Designing a minibinder against a bacterial DUF503 protein

The target is a bacterial DUF503 domain-containing protein, or possibly one domain of it.

Target sequence: MAARVGLMTVELYIGGCRSLKEKRQVLHSLMTRLRNEFNLAIAEVDHHDKHQRACLAIACVGNRTEHVNRMLDIVLERLAVETRISLIESQIELL

Starting binder, 63 residues: NSHMFHNGPATEETYERDLKILENLEEDLEEAKEEGDKKDYEKLLRMIKHLKERIEEMKKELQ

Modelled complex:
């Protein structure tokens, strides 16, 4: 019964963003909603200078590997239905 | 572990959206090449490859 940590990185495309300010507003709204819906930590970790690209790191903790994987898969499905962003690539690593 | 490239079922709207994203990623790739940003260049090559595969799958679904 040990703690397990999952780290997911996602490469996102934010269509129609014309400025870094607009991108940050879109990402802030998305990350806030994800934090409210899931028990996770989330941050933008790359592409801070790009108007239409972002890399997010998402971490969650659980008591079993299966639970961590299932939660991260649900988060991926949640990202897949967001209208302002497109999920291009994701990777999951269990720590 | 890898790879979620799906943004829901294929529709004409999602197909056209992904085509536009591909165009924009290819512009980013050229910029990364001109700037000598090898790390982003390699990442963009991978993303473009995955997106092209996604687009081909969507094209088949829409037939």
């Amino acid at each position: 019964m040990a703690a397990r940590v999952g780290l997911m990185t996602v490469e996102l495309y934010i269509g129609g963003c014309r400025s870094l300010k607009e991108k940050r507003q879109v990402l802030h709204s998305l990350m806030t909603r994800l934090r409210n819906e899931f028990n996770l930590a989330i941050a933008e970790v790359d592409h801070h200078d790009k108007h239409q690209r972002a890399c997010l790191a998402i971490a969650c903790v659980g008591n079993r590997t299966e639970h961590v994987n299932r939660m991260l898969d649900i988060v991926l499905e949640r990202l897949a239905v967001e209208t302002r962003i497109s999920l291009i690539e994701s990777q999951i690593e269990l720590l | 572990n890898s790879h979620m490239f799906h943004n829901g079922p294929a529709t004409e709207e999602t197909y056209e959206r992904d085509l536009k994203i591909l165009e924009n990623l290819e512009e980013d790739l050229e910029e990364a090449k001109e700037e000598g940003d090898k790390k982003d260049y390699e990442k963009l090559l991978r993303m473009i490859k995955h997106l092209k595969e996604r687009i081909e799958e969507m094209k088949k679904e829409l037939q």

The site lies mostly on strands, which carry target E11, Y13, D46, R53 and the stretch from S86 to I92, with target H47 and K50 in a nearby loop. The binder meets it with two helices and an N-terminal segment containing a short strand. Below, the target's residues are always marked as such, and all others are the binder's. However plausible, the structures and binding effects are computed predictions, not measurements.

Each step mutates the current lead, initially the starting binder.

1. How does the N1S, R17Y variant bind compared with the current lead? Result: It is predicted to bind more weakly and is dropped. In the lead, N1 rests against target I92 and shares a backbone hydrogen bond with it, while R17 in the first helix grazes target S86. The variant has no reliable placement on the target, so its contacts cannot show which mutation matters.

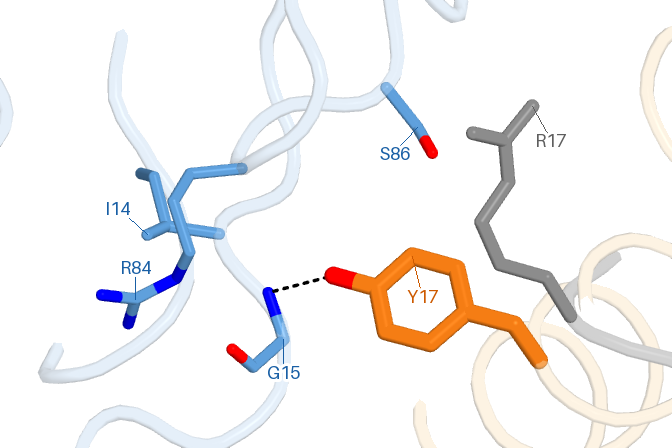
R17Y near target G15, R84 and S86, with the old side chain in gray, the new one in orange and target residues in blue. Here and below, any dashes link polar atoms that lie close in one sampled model; the text follows the consensus of the predictions, so the two can differ.

2. Is the K43Y, H50N variant predicted to bind more strongly? Result: No, it appears to bind far more weakly. From the second helix, K43 forms salt bridges with target E11 and D46 and a hydrogen bond to target H47, while H50 lies against target E89. Tyrosine cannot supply lysine's positive charge, which may help explain why no convincing complex emerges.

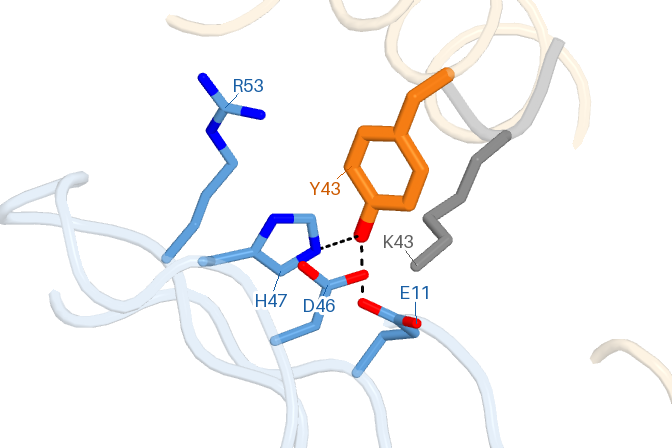
K43Y beside target E11, D46, H47 and R53.

3. Should I prioritize M4L, G8M, N24Y and D28Y when choosing which binders to make? Result: No, predicted binding falls sharply. M4 and G8 have no lasting contacts, but N24 packs and hydrogen-bonds with target Y13, and D28 brushes target R53. Two tyrosines may crowd this face of the first helix, though the variant's position is too uncertain to tell.

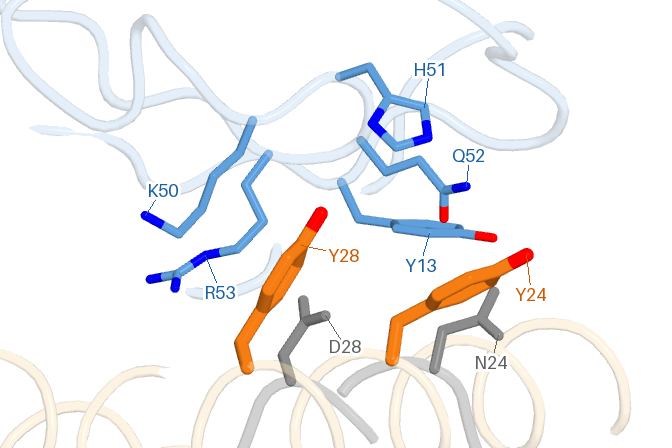
D28Y and N24Y near target Y13, K50, Q52 and R53.

4. What is the binding consequence of L25D with D40V? Result: Greatly reduced predicted binding, with no dependable bound structure. L25 in the first helix sits against target Y13, and D40 in the second forms a salt bridge with target R53. The mutations put a charge at a hydrophobic contact and remove one beside a basic patch, and either could be costly.

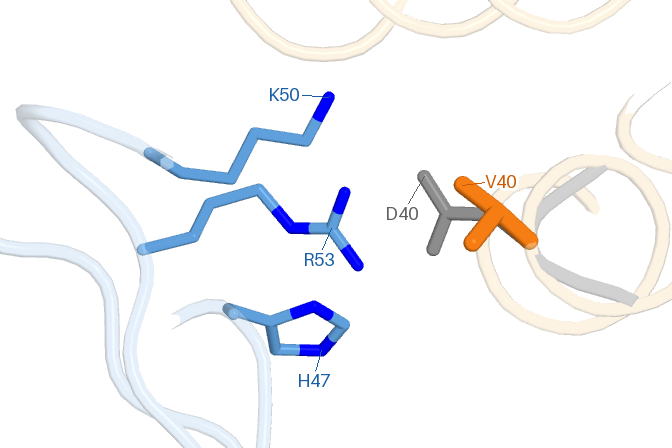
D40V, overlaid on the earlier design's pose, near target H47, K50 and R53.

5. Is the L44G, M47I variant a stronger binder? Result: No, it is predicted to bind about as well, and the lead stays. In the second helix, G44 gives up leucine's contact with target R53, while I47 keeps target E11 but loses target I88. D40 switches its salt bridge from target R53 to target K50, and N24 loses its hydrogen bond. New packing, L25 against target R53 and D28 against target K50, may compensate.

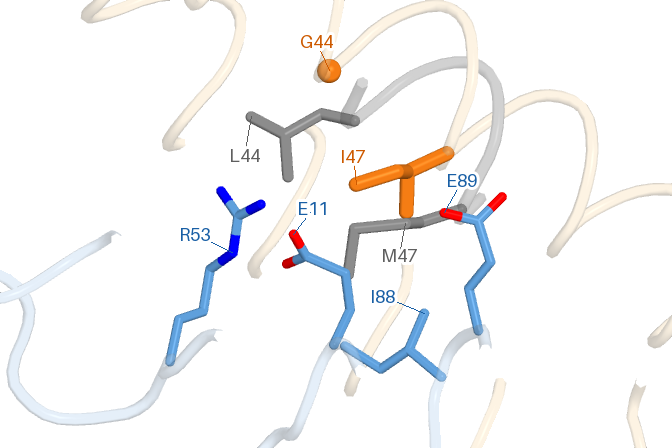
M47I and L44G with target E11, R53, I88 and E89.

6. How does the F5V, N7M, R17H, D40W variant compare with the current lead? Result: It is modelled as binding much more weakly, without a clear docking position. Loop residue F5 lies over target I88 and E89 in the lead, whereas N7 and R17 only skim the surface. Shrinking F5 and replacing the acidic D40 with a bulky ring are both plausible causes.

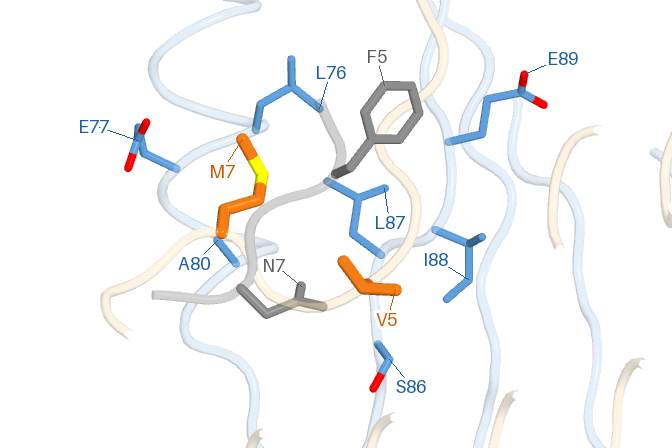
F5V and N7M, overlaid on the earlier design's pose, near target A80, S86, L87, I88 and E89.

7. Is the N1V, L25K variant predicted to bind more strongly? Result: No, it appears far weaker and cannot be placed reliably. Valine could in principle keep the backbone bond from N1 to target I92. Lysine replaces the leucine against target Y13 and may be repelled by nearby target R53, but the two mutations' effects cannot be separated.

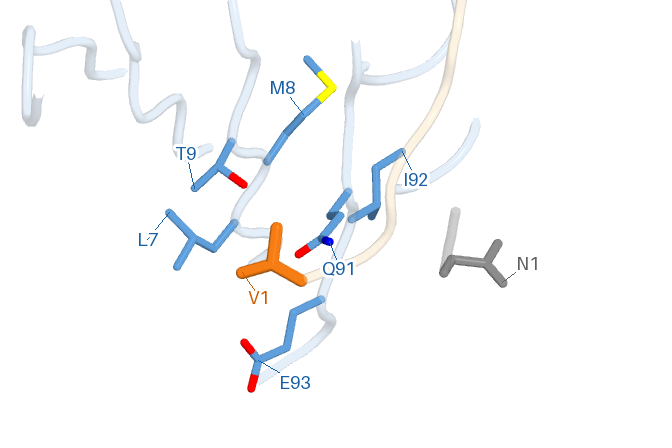
N1V, overlaid on the earlier design's pose, near target Q91, I92 and E93.

8. Should I prioritize F5H, H6R, L25H and R46W? Result: No, expected binding drops steeply. H6 only grazes target A80, but F5 and L25 supply hydrophobic packing, and R46 in the second helix forms a salt bridge with target E89. More polar packing residues and a lost charge pair could all contribute, although the new contacts are unresolved.

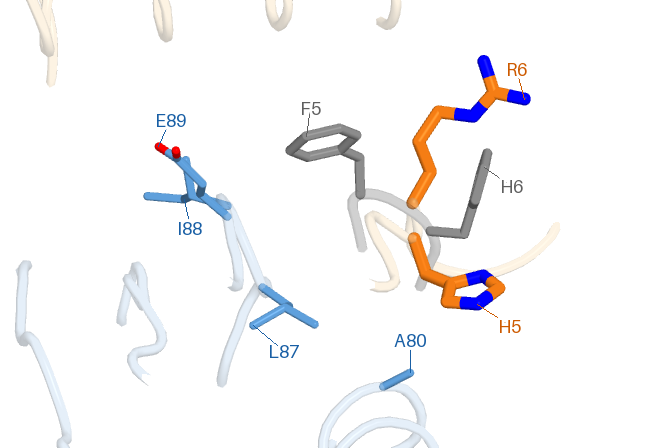
F5H and H6R beside target A80, L87, I88 and E89.

9. What do M4H and N7Y do to binding? Result: Predicted binding is essentially unaltered, and neither is kept. Strand position 4 has no persistent contact before or after, and Y7 loses asparagine's faint contacts with target A80, S86 and L87. F5 also stops packing against target I88 and E89, suggesting that this packing is dispensable here.

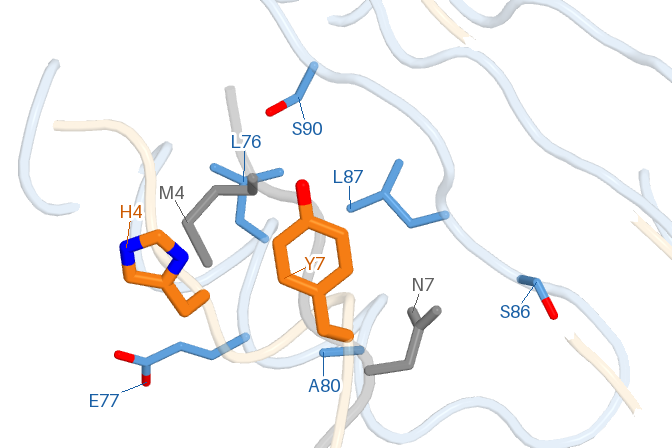
N7Y and M4H near target A80, S86, L87 and S90.

10. Is the N24S, D28A variant a stronger binder? Result: No, it is predicted to be much weaker, with no trustworthy bound arrangement. Serine may be too short to pack against target Y13 as N24 does, and alanine removes a negative charge near target R53. Together with step 3, this suggests that at least one of these positions is selective.

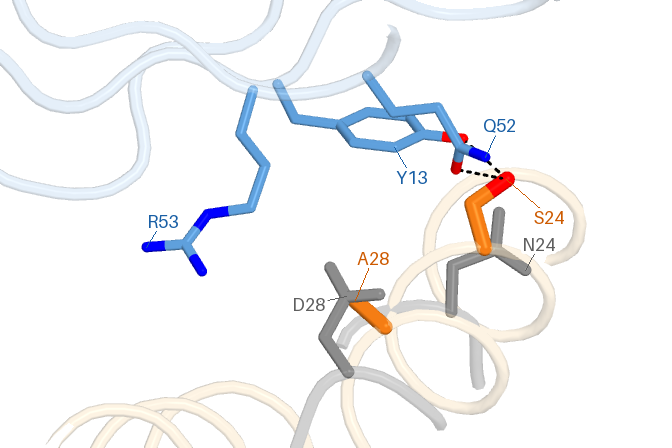
N24S and D28A with target Y13, Q52 and R53.

11. How does the E31D, D40G variant bind relative to the current lead? Result: Its computed binding is far weaker, and its placement is uncertain. E31 in the first helix has no stable contact, and aspartate preserves its charge. D40G is the likelier cause, since it removes the acid facing target R53 and may loosen the second helix.

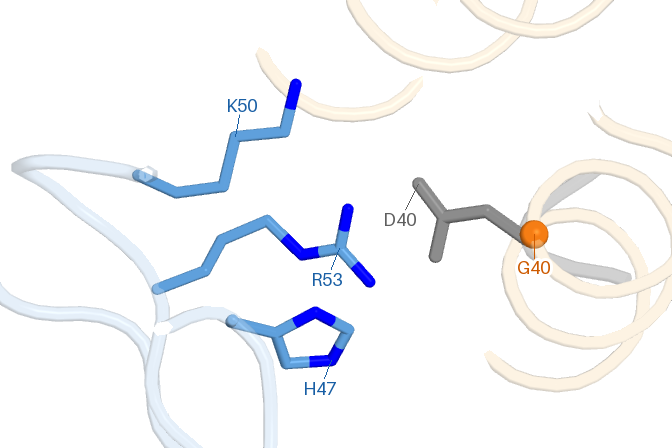
D40G near target H47, K50 and R53.

12. Is the N7W, D40N variant predicted to bind more strongly? Result: No, it appears much weaker and yields no credible complex. Asparagine is about the size of aspartate but cannot form a salt bridge with target R53. Since position 7 accepts an aromatic ring in step 9, suspicion falls on the lost charge, although tryptophan may also contribute.

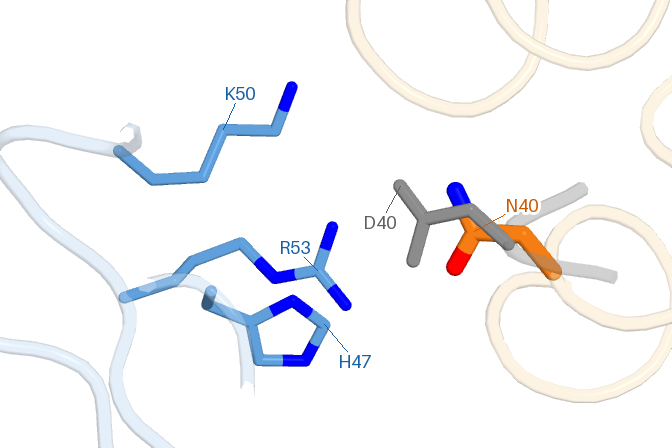
D40N near target H47, K50 and R53.

13. Should I prioritize H3Y, P9I, K20E and D28E? Result: Yes, predicted binding rises, and all four enter the current lead. Where D28 only brushes target R53, the longer E28 packs against it and forms a salt bridge. Y3 lies against target E89 and Q91, the backbone bond to target S90 passes from position 3 to M4, and N1 loses its bond to target I92. Positions 9 and 20 make no steady contact before or after, so E28 and Y3 are the likelier contributors, though neither is tested alone.

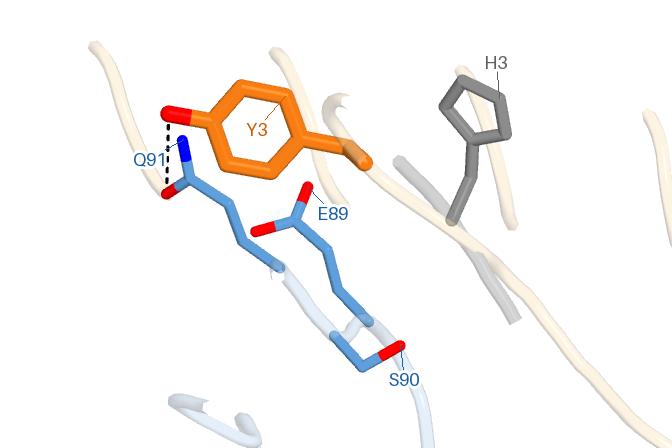
H3Y beside target E89, S90 and Q91.

14. What is the binding consequence of D40Q with R46Y? Result: Sharply reduced predicted binding, so the step 13 design remains the lead. The variant's contacts are uncertain, but neutral side chains cannot reproduce the salt bridges from D40 to target R53 and from R46 to target E89. The second helix probably depends on matching the target's charges.

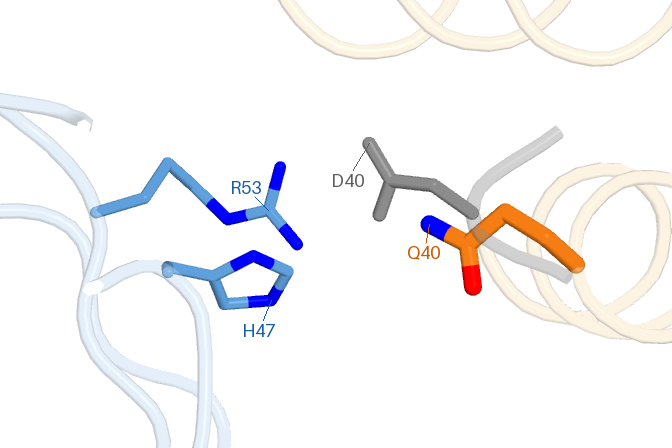
D40Q near target H47 and R53.

15. Is the D18G, N24H variant a stronger binder? Result: Yes, it is predicted to be much stronger and becomes the current lead. H24 lacks asparagine's hydrogen bond to target Y13, but its ring contacts both target Y13 and Q52, while L25 leaves target Y13. The original strand pairing returns, N1 with target I92 and Y3 with target S90, and Y3 now reaches target L76. Position 18 in the first helix has no steady contact in either form, yet glycine could alter the fit indirectly, so the gain belongs to the pair.

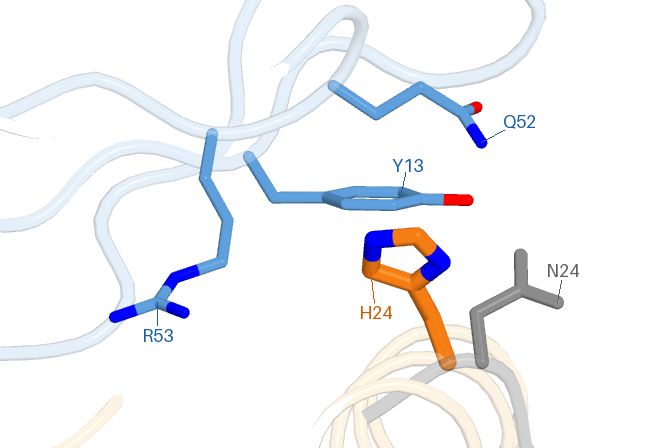
N24H with target Y13, Q52 and R53.

16. How does the D40I, M47N variant compare with the current lead? Result: It is expected to bind far more weakly, and no clear binding mode emerges. Isoleucine removes the charge facing target R53. Asparagine, shorter and more polar than methionine, may also fail to fill the space that M47 occupies against target E11 and E89.

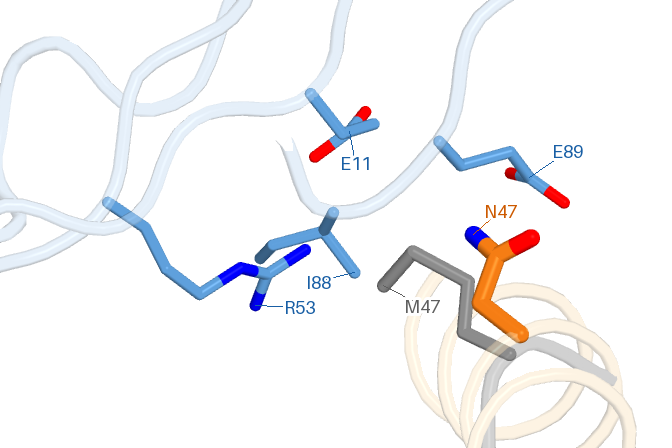
M47N, overlaid on the earlier design's pose, with target E11, R53, I88 and E89.

17. Is the M4T, D40E variant predicted to bind more strongly? Result: Yes, it appears stronger, and both mutations are carried forward. T4 trades methionine's packing against target E89 for a light touch on target I88. E40 keeps the negative charge but loses the salt bridge to target R53 and only skims target H47 and K50. These local changes do not explain the gain. It may come from shifts elsewhere, as H24 and L25 replace L44 against target R53 and E28 reaches target K50.

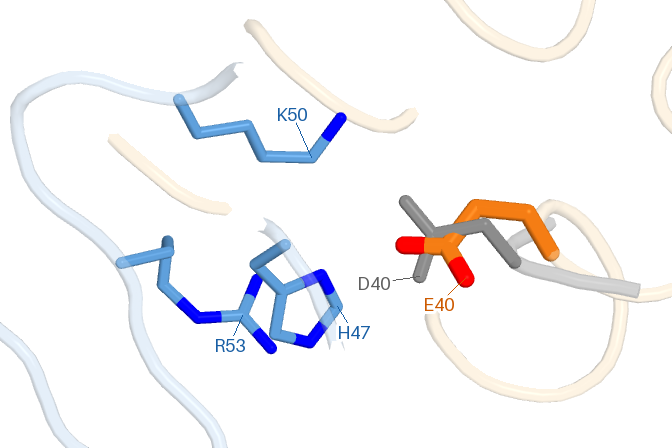
D40E near target H47, K50 and R53.

18. Should I prioritize Y3K, F5Y, H24I and M47H? Result: No, predicted binding falls a long way, leaving the new contacts unknown. In the lead, Y3 rests on target L76 and L87, F5 forms a backbone bond with target I88, H24 meets target Y13, Q52 and R53, and M47 spans target E11, I88 and E89. Lysine seems poorly suited to the two leucines, but any of the four mutations could contribute.

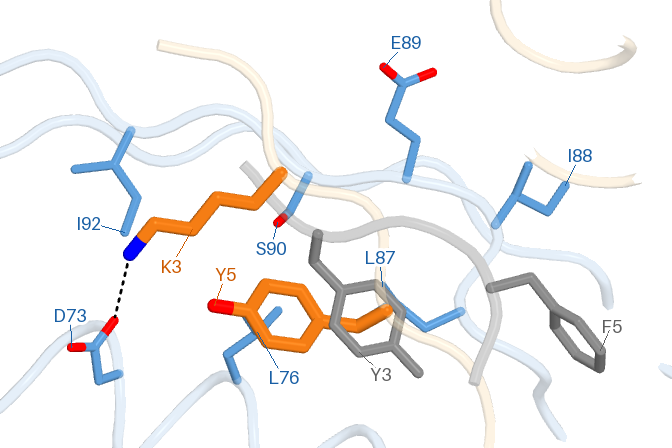
Y3K and F5Y near target L76, L87, I88 and S90.

The best design is the lead from step 17, which carries H3Y, M4T, P9I, D18G, K20E, N24H, D28E and D40E. Its interface is modelled with confidence, and it is predicted to bind far better than the starting binder.

Final sequence: NSYTFHNGIATEETYERGLEILEHLEEELEEAKEEGDKKEYEKLLRMIKHLKERIEEMKKELQ

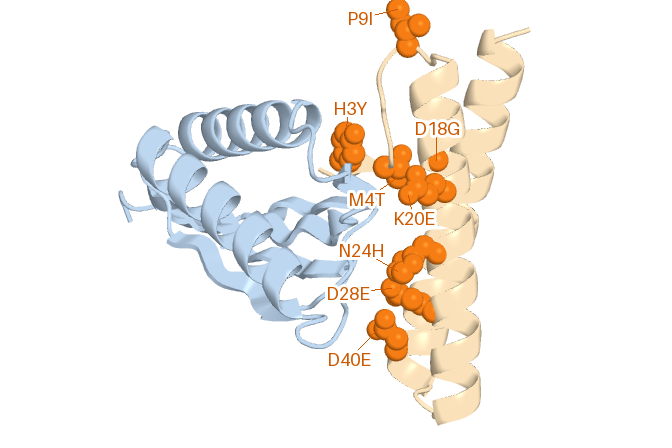
The final complex, with the target in pale blue, the binder in pale orange and side chains that differ from the start as orange spheres.

The predictions favor a binder whose N-terminal backbone pairs with the target's strand: N1, Y3 and F5 bond to target I92, S90 and I88, respectively, and an aromatic ring at position 3 covers target L76 and L87. On the first helix, they favor hydrophobic residues at 21 and 25 against target I88, histidine at 24, and glutamate at 28 to reach target R53. E20, I21 and H24 gather around target Y13.

On the second helix, they favor positive charges at 43 and 46 for target E11 and E89, a hydrophobic side chain at 47, and a hydrogen-bonding partner for target E89 at 50. Position 40 appears to need an acid near the target's basic patch, rather than one particular salt bridge.

The predictions disfavor neutral residues at 40, 43 or 46, and polar or charged ones at 25 or 47. Because every step changes several residues, these preferences are inferences from combinations.